Biochemist: The target is a YbaB/EbfC family nucleoid-associated protein from Actinophytocola, and the binder is a nanobody.

Target sequence: MTTGDYTIDSAIARLDALAESVDREARALTGQLAGINQEAAQQKFTAGSPNSSVTATVTGAGKLVGITISGVDRRRPRTEQLSADLTATILAARSKASAAVGERLKKVVPGFFEN

Starting design: QVQLVETGGGLVQAGGSLRLSCVASGGTSSIIIMGWFRQAPGKERDFVAGIFSIGGNTYYQDSVKGRFTISRDNAKNTVYLQMNSLKPEDTAVYYCKAFIWNGGGTSEYYDVWGRGTLVTVSS

Backbone model:
């Protein structure tokens, strides 16, 4: 083994270490994405109608997990309004979830959304 | 090095549909997110849609929500943009963009752009 061969072996070892570091960081990034999505599946986001008579709760993935209806005057039912409030409230909860999860994901790719 | 090639552009009547394709080659396992931008004459290049390689989360510009759908085929390293209900305002050069993890322990990222494909929507 010549001095030159020893120096080349040292350079190869440094390149191998760099390659391992790159692979480790790539796995960490994909783990960040997977972790955000897994946490989102366990997070809950709640929205309410303007009068708070209807609330809807969804996961970060948008799965509906709860609805409450309160303060409704049964003597004067407004079934069309209640149906509209339910729909709007579920969509609002899903929008809140999507926005929160989406903003976390965007932080993994700074600058992608700029031209 | 990653390279992107767009296809599927052309001339279409308002209300029509087109499907754009973007094929990625090179170090494609390093791609974190891919998407589409567009540049109308005299305008800045503007985001249209994006999709993450992992998890498949998608993003859309408000003006295209409900009309455009982004999808990917990981086996072919290809991202698609299905454009429905096209309007003259959608006329632009459509560019594919990929965000690539550069590696090296410095947390450096870089973007790659395709050459673009022209979409013309006539009245």
């Amino acid at each position: 083994m010549t001095t030159g061969d020893y120096t080349i072996d040292s350079a190869i070892a440094r390149l191998d270490a760099l390659a391992e570091s790159v692979d480790r960081e790539a796995r960490a990034l994909t783990g960040q994405l997977a972790g955000i999505n897994q946490e989102a599946a366990q997070q809950k986001f709640t929205a309410g109608s303007p009068n708070s008579s209807v609330t809807a709760t969804v996961t970060g993935a948008g799965k509906l997990v709860g609805i409450t209806i309160s303060g409704v005057d049964r003597r004067r039912p407004r079934t069309e309004q209640l149906s509209a409030d339910l729909t709007a409230t579920i969509l609002a909860a899903r929008s809140k979830a999507s926005a929160a999860v989406g903003e976390r994901l965007k932080k993994v790719v700074p600058g992608f959304f700029e031209n | 090095q990653v390279q992107l090639v767009e296809t599927g552009g052309g001339l279409v009547q308002a209300g029509g549909s087109l499907r754009l394709s973007c094929v990625a080659s090179g170090g494609t396992s390093s791609i974190i997110i891919m998407g589409w931008f567009r540049q109308a004459p005299g305008k800045e290049r503007d985001f249209v849609a994006g999709i993450f390689s992992i998890g498949g989360n998608t993003y859309y510009q408000d003006s295209v929500k409900g009309r455009f759908t982004i999808s990917r085929d990981n086996a072919k390293n290809t991202v698609y943009l299905q454009m429905n209900s096209l309007k003259p305002e959608d006329t632009a050069v459509y560019y594919c963009k990929a965000f690539i993890w550069n590696g090296g322990g410095t947390s450096e990222y870089y973007d790659v752009w395709g050459r673009g494909t022209l979409v013309t929507v006539s009245s």

How does this design sit?

Structural biologist: The structures and outcomes here are all computed, not measured. Numbering runs sequentially along each chain, with no antibody scheme. The nanobody's CDR residues Ile33, Phe52 and Phe99 and framework residues Phe37 and Phe47 cover a hydrophobic patch formed by target Leu105, Val109, Phe112 and Phe113. Its Lys97 hydrogen-bonds to the target backbone nearby. This design is our template, meaning the best so far, on which each round builds.

Biochemist: What happens with I32P+G104E?

Structural biologist: Ile32 in CDR1 rests on target Val109, and Gly104 in CDR3 grazes target Val22 and Glu25. The modelled interface deteriorates. No reliable pose emerges, though either change could restrict its loop's backbone.

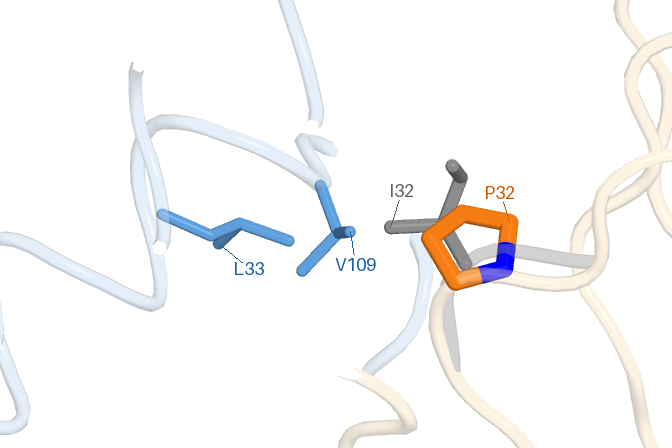
I32P is overlaid on the template's pose near target Leu33 and Val109, with the old side chain gray, the new one orange and target residues blue. Here and below, any dashes link polar atoms that lie close in one sampled model; the discussion ignores those that don't recur across predictions.

Biochemist: And N57I, in CDR2?

Structural biologist: Asn57 lies against target Leu105. With isoleucine, the modelled interface deteriorates. The placement is uncertain, so contacts cannot explain why.

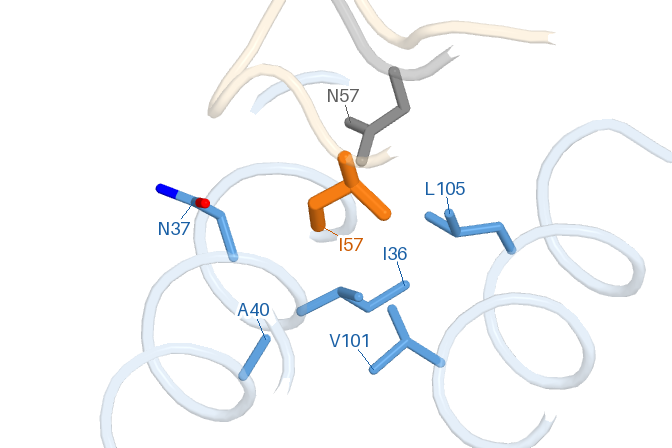
N57I is shown with target Ile36, Asn37, Val101 and Leu105.

Biochemist: What about G55N in the same loop?

Structural biologist: Gly55 just brushes target Asn37. The modelled interface improves, and Asn55 joins the template. It only skims target Asn37, Val101 and Leu105, but binder Ile54 now meets target Asn37, and binder Asn57 hydrogen-bonds to target Ser98. The benefit may come from CDR2 settling differently, even as CDR1 loses contact with target Val109.

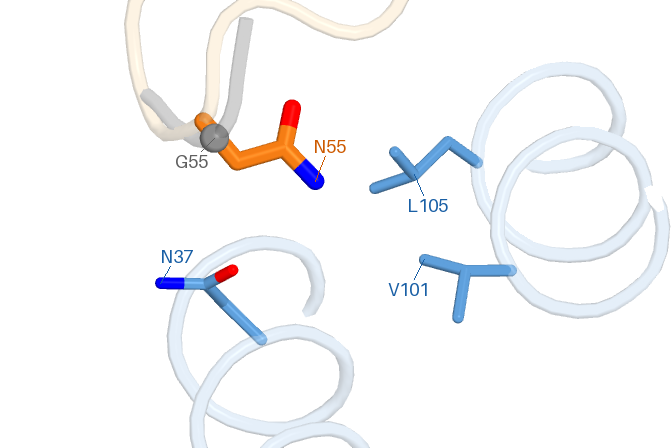
G55N is shown near target Asn37, Val101 and Leu105, with the previous binder overlaid on the new pose.

Biochemist: How does I33M+A98S fare?

Structural biologist: Ile33 sits against target Phe112 and Phe113, while Ala98 in CDR3 scarcely reaches target Phe112. The modelled interface deteriorates sharply, leaving no dependable pose. Flexible methionine or polar serine may suit those rings poorly.

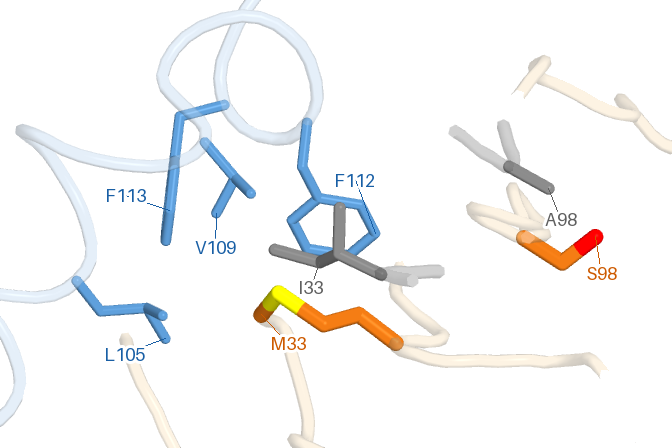
I33M+A98S is shown with target Leu105, Val109, Phe112 and Phe113.

Biochemist: And F99L, in CDR3?

Structural biologist: Phe99 touches target Leu29, Val109 and Phe112. Here the modelled interface deteriorates. The pose is unresolved, but leucine perhaps fills that space less well in this template.

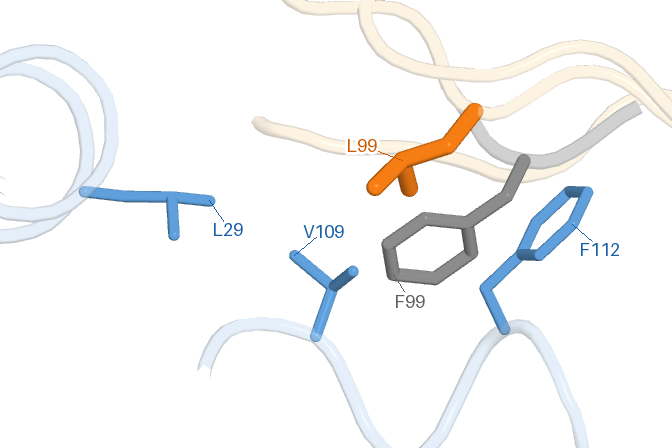
F99L appears beside target Leu29, Val109 and Phe112.

Biochemist: What does F52Y+Y59Q do in CDR2?

Structural biologist: Phe52 covers target Leu105 and Val109. Binder Tyr59 contacts target Gly102, Lys106 and Phe113, hydrogen-bonding to the glycine's backbone. The modelled interface deteriorates greatly, with no trustworthy placement. Burying a hydroxyl at 52 or losing the ring at 59 could be responsible.

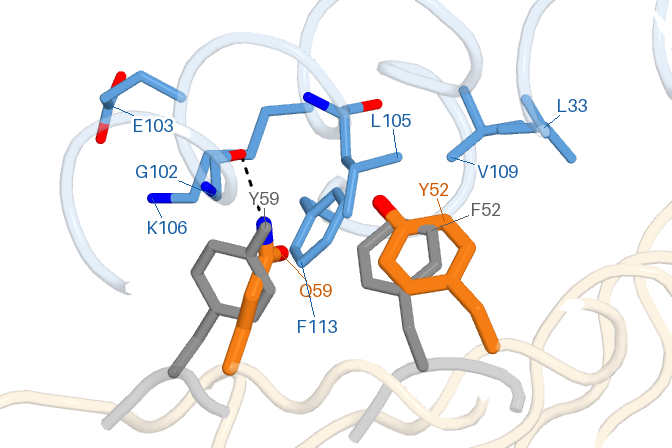
F52Y+Y59Q is shown with target Gly102, Leu105, Lys106, Val109 and Phe113.

Biochemist: What about I54S+Y109S?

Structural biologist: Ile54 in CDR2 meets target Leu33 and Asn37, and Tyr109 in CDR3 leans on target Leu29. The modelled interface deteriorates markedly. No clear pose results, but the small, polar serines probably give up hydrophobic contact.

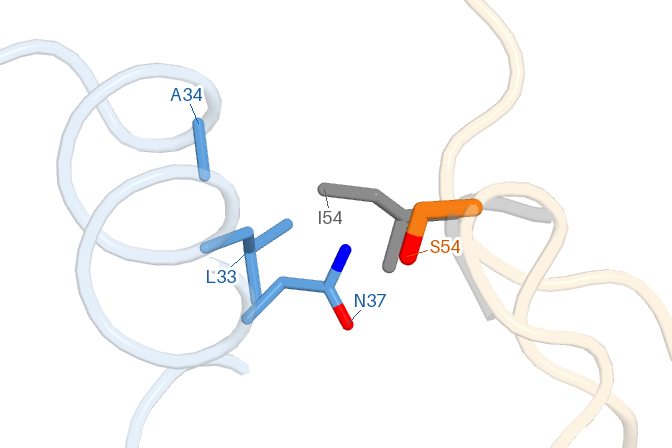
I54S is overlaid on the template's pose near target Leu33, Ala34 and Asn37.

Biochemist: And I54E+Y59H?

Structural biologist: Ile54 again starts on target Leu33 and Asn37, and Tyr59 on target Gly102, Lys106 and Phe113. The modelled interface deteriorates steeply, and the placement is unreliable. A charge beside target Leu33 may be costly, though histidine could also contribute.

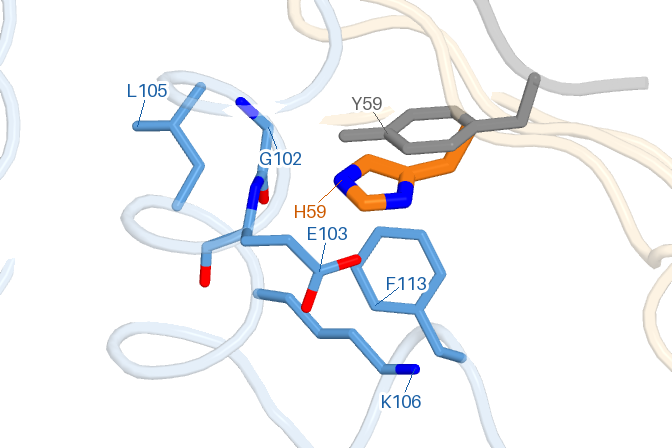
Y59H appears with target Gly102, Lys106 and Phe113.

Biochemist: How about G105I+Y109F, in CDR3?

Structural biologist: Binder Gly105 has no consistent partner, while Tyr109 touches target Leu29. There is a large deterioration in the modelled interface. Without a credible pose, I cannot tell whether the added bulk or the missing hydroxyl matters.

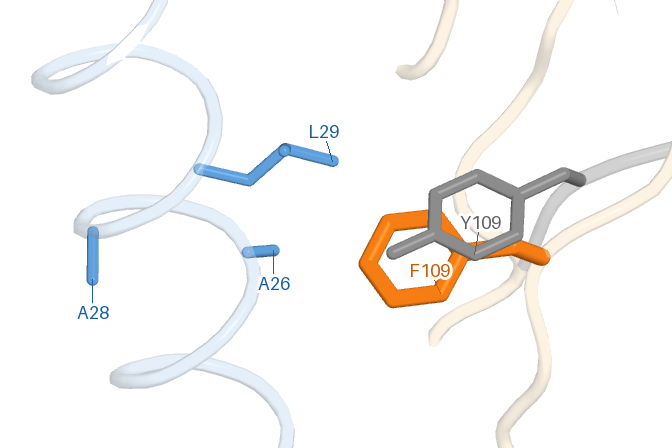
Y109F is shown with target Ala26, Ala28 and Leu29.

Biochemist: What happens with Y59P?

Structural biologist: Tyr59 holds its hydrogen bond to target Gly102 and lies against target Lys106 and Phe113. The modelled interface improves, so Pro59 enters the template. Proline keeps only target Phe113, but binder Phe47 gains target Phe112, binder Phe52 gains target Phe113, and binder Asn55 hydrogen-bonds to target Asn37. A compact residue may let its neighbours close in, outweighing the lost bond.

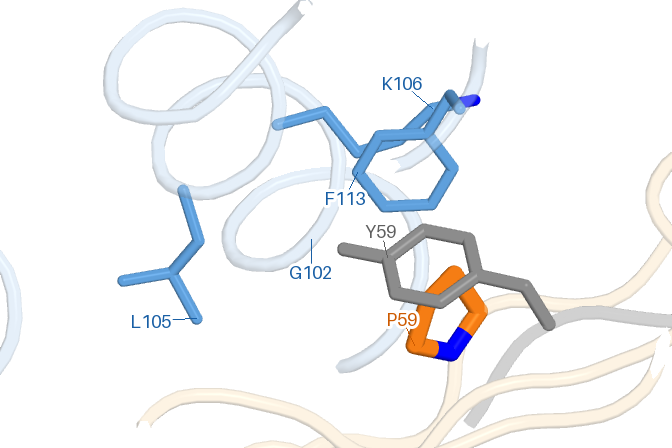
Y59P is shown with target Gly102, Leu105, Lys106 and Phe113.

Biochemist: And W101E+S107Y, in CDR3?

Structural biologist: In this template, Trp101 touches target Ala26, and Ser107 touches target Val22. The modelled interface improves, and both changes are kept. Binder Glu101 hydrogen-bonds to the backbone of target Leu29 and Thr30 and to the threonine's side chain, while Tyr107 lies across target Arg24, Glu25 and Ala28. The carboxylate may cap exposed amides at the start of a helix, and the ring adds contact area, but this round cannot separate their effects.

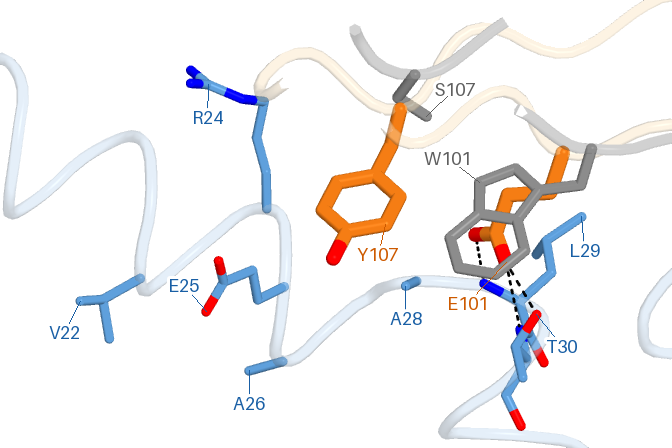
W101E+S107Y appears with target Arg24, Glu25, Ala28, Leu29 and Thr30.

Biochemist: What does P59F+T106D do?

Structural biologist: Pro59 now contacts target Lys106 and Phe113, and Thr106 in CDR3 has no lasting contact. The modelled interface deteriorates severely. Phe59 reaches target Gly102, Leu105 and Phe113, while Asp106 finds no partner. Binder Phe47 and Phe52 lose the contacts they gained with proline, suggesting that the ring crowds them, although the aspartate may share the blame.

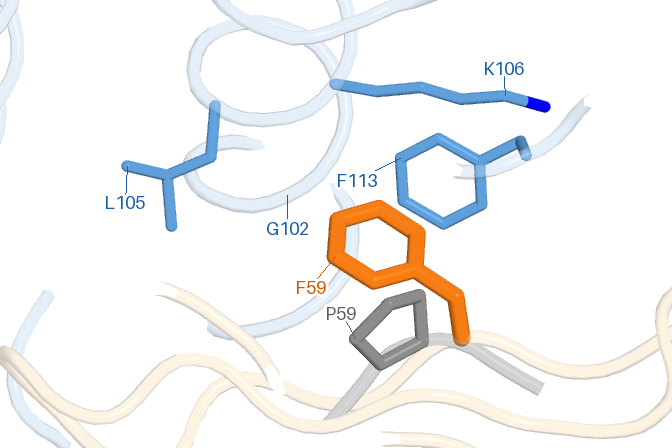
P59F is shown with target Gly102, Leu105, Lys106 and Phe113.

Biochemist: How does I33T+Y109I fare?

Structural biologist: Ile33 contacts target Phe112 and Phe113, and Tyr109 now both touches target Leu29 and hydrogen-bonds to its backbone. The modelled interface deteriorates heavily, with no settled pose. Threonine may be too polar for those rings, and isoleucine's side chain cannot supply that bond.

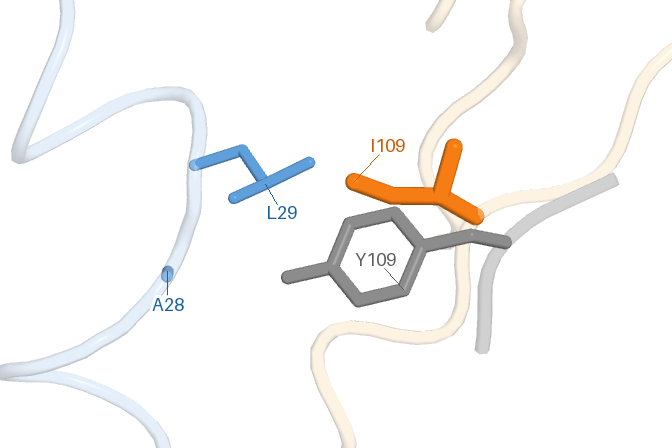
Y109I is overlaid on the template's pose near target Ala28 and Leu29.

Biochemist: And F52Q?

Structural biologist: Phe52 spans target Leu105, Val109 and Phe113. With this change alone, the modelled interface deteriorates sharply. The new contacts are uncertain, but a polar amide is probably a poor substitute for a ring on such a hydrophobic surface.

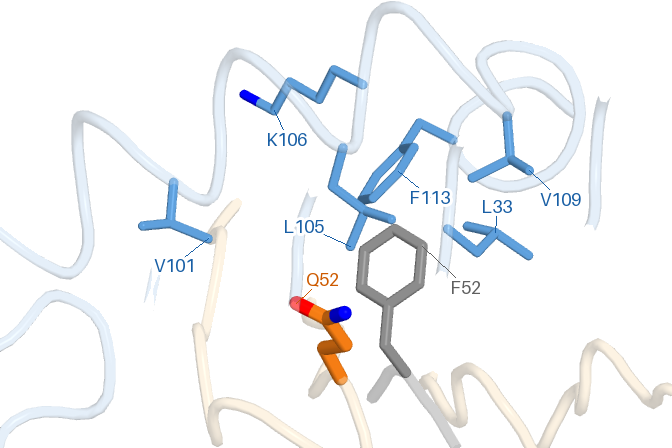
F52Q appears with target Leu105, Val109 and Phe113.

Biochemist: What about N57I+F99L?

Structural biologist: Asn57 touches target Leu105 and hydrogen-bonds to the backbone of target Ser98. Binder Phe99 contacts target Leu29, Val109 and Phe112. The modelled interface improves, and the template takes both. Ile57 nestles against target Val101 and Leu105, Leu99 keeps the ring's partners, and binder Ile32 gains target Leu33. Each change was unfavorable alone on an earlier template, so either they help each other or the intervening changes let these aliphatic side chains fit.

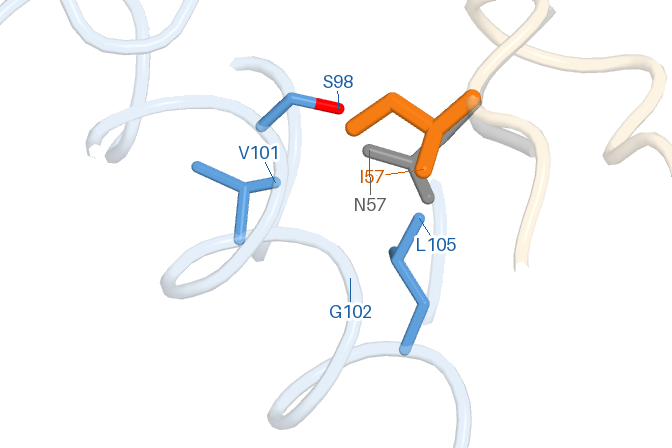
N57I is shown with target Ser98, Val101, Gly102 and Leu105.

Biochemist: What happens with I54S+Y107Q?

Structural biologist: Ile54 rests on target Ala34 and Asn37, and Tyr107 on target Arg24, Glu25 and Ala28. The modelled interface deteriorates greatly. Ser54 hydrogen-bonds to target Asn37, but Gln107 keeps only target Ala28, and binder Ile32 loses target Leu29, Thr30 and Leu33. The new bond apparently cannot repay the lost packing.

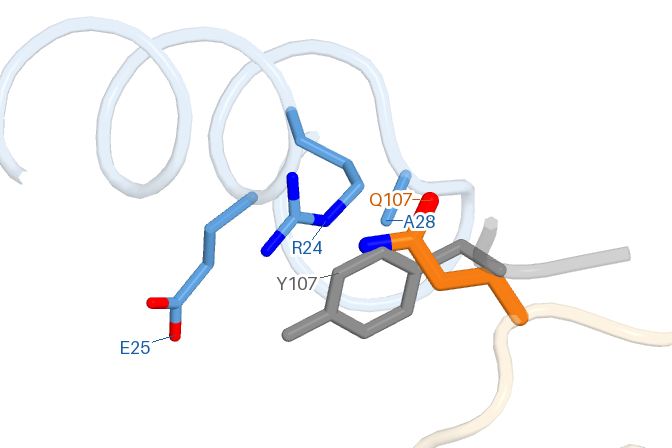
Y107Q appears beside target Arg24, Glu25 and Ala28.

Biochemist: And F52T+Y107G?

Structural biologist: Phe52 covers target Leu105, Lys106, Val109 and Phe113, while Tyr107 covers target Arg24, Glu25 and Ala28. The modelled interface deteriorates by a wide margin. Thr52 retains only target Leu105, Gly107 has no stable contact, and the nanobody shifts position. Both rings plausibly help anchor it.

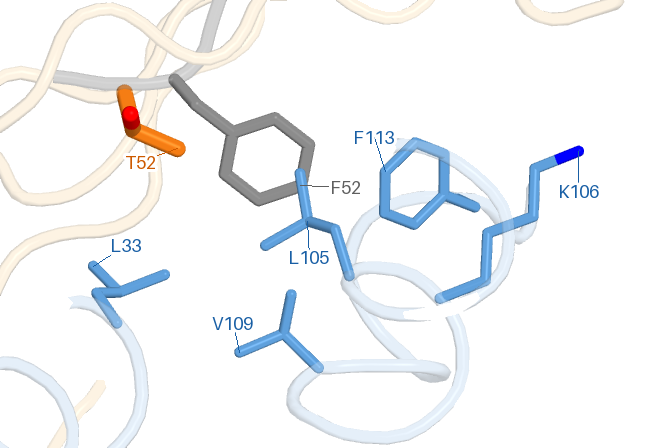
F52T is shown with target Leu105, Lys106, Val109 and Phe113.

Biochemist: Which design comes out best overall?

Structural biologist: The template carrying G55N+N57I+Y59P+F99L+W101E+S107Y. Its modelled interface improves greatly on the starting one and is predicted with confidence.

Final design: QVQLVETGGGLVQAGGSLRLSCVASGGTSSIIIMGWFRQAPGKERDFVAGIFSINGITPYQDSVKGRFTISRDNAKNTVYLQMNSLKPEDTAVYYCKALIENGGGTYEYYDVWGRGTLVTVSS

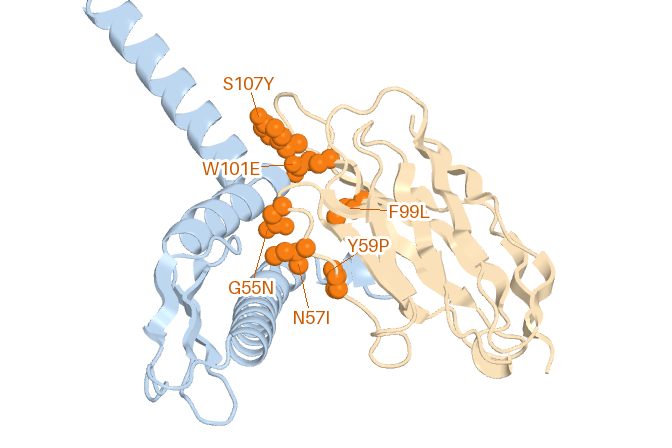
The final complex shows the target in pale blue and the binder in pale orange, with side chains that differ from the start as orange spheres.

Biochemist: So what does this target want from a binder?

Structural biologist: The predictions favor hydrophobic cover over target Leu105, Val109, Phe112 and Phe113. Binder Phe52 has the clearest support there, alongside Ile33, Leu99 and a compact Pro59, with Ile57 extending to target Val101. Binder Phe37 and Phe47 add rings, and Arg45 and Lys97 hydrogen-bond to the target's tail, though those four go untested.

Along the target's stretch from Arg24 to Asn37, the favored binder offers nonpolar Ile32 and Ile54, aromatic Tyr107 and Tyr109, and hydrogen bonds from Asn55 and Glu101.

The predictions argue against polar replacements at binder positions 52 and 54, replacing Ile33 or Tyr109, restoring bulk at 59 and shrinking Tyr107, although most of that evidence comes from paired changes. They favor Ile57 and Leu99 only as a pair in the later template, so a change that fails in one setting can deserve another try.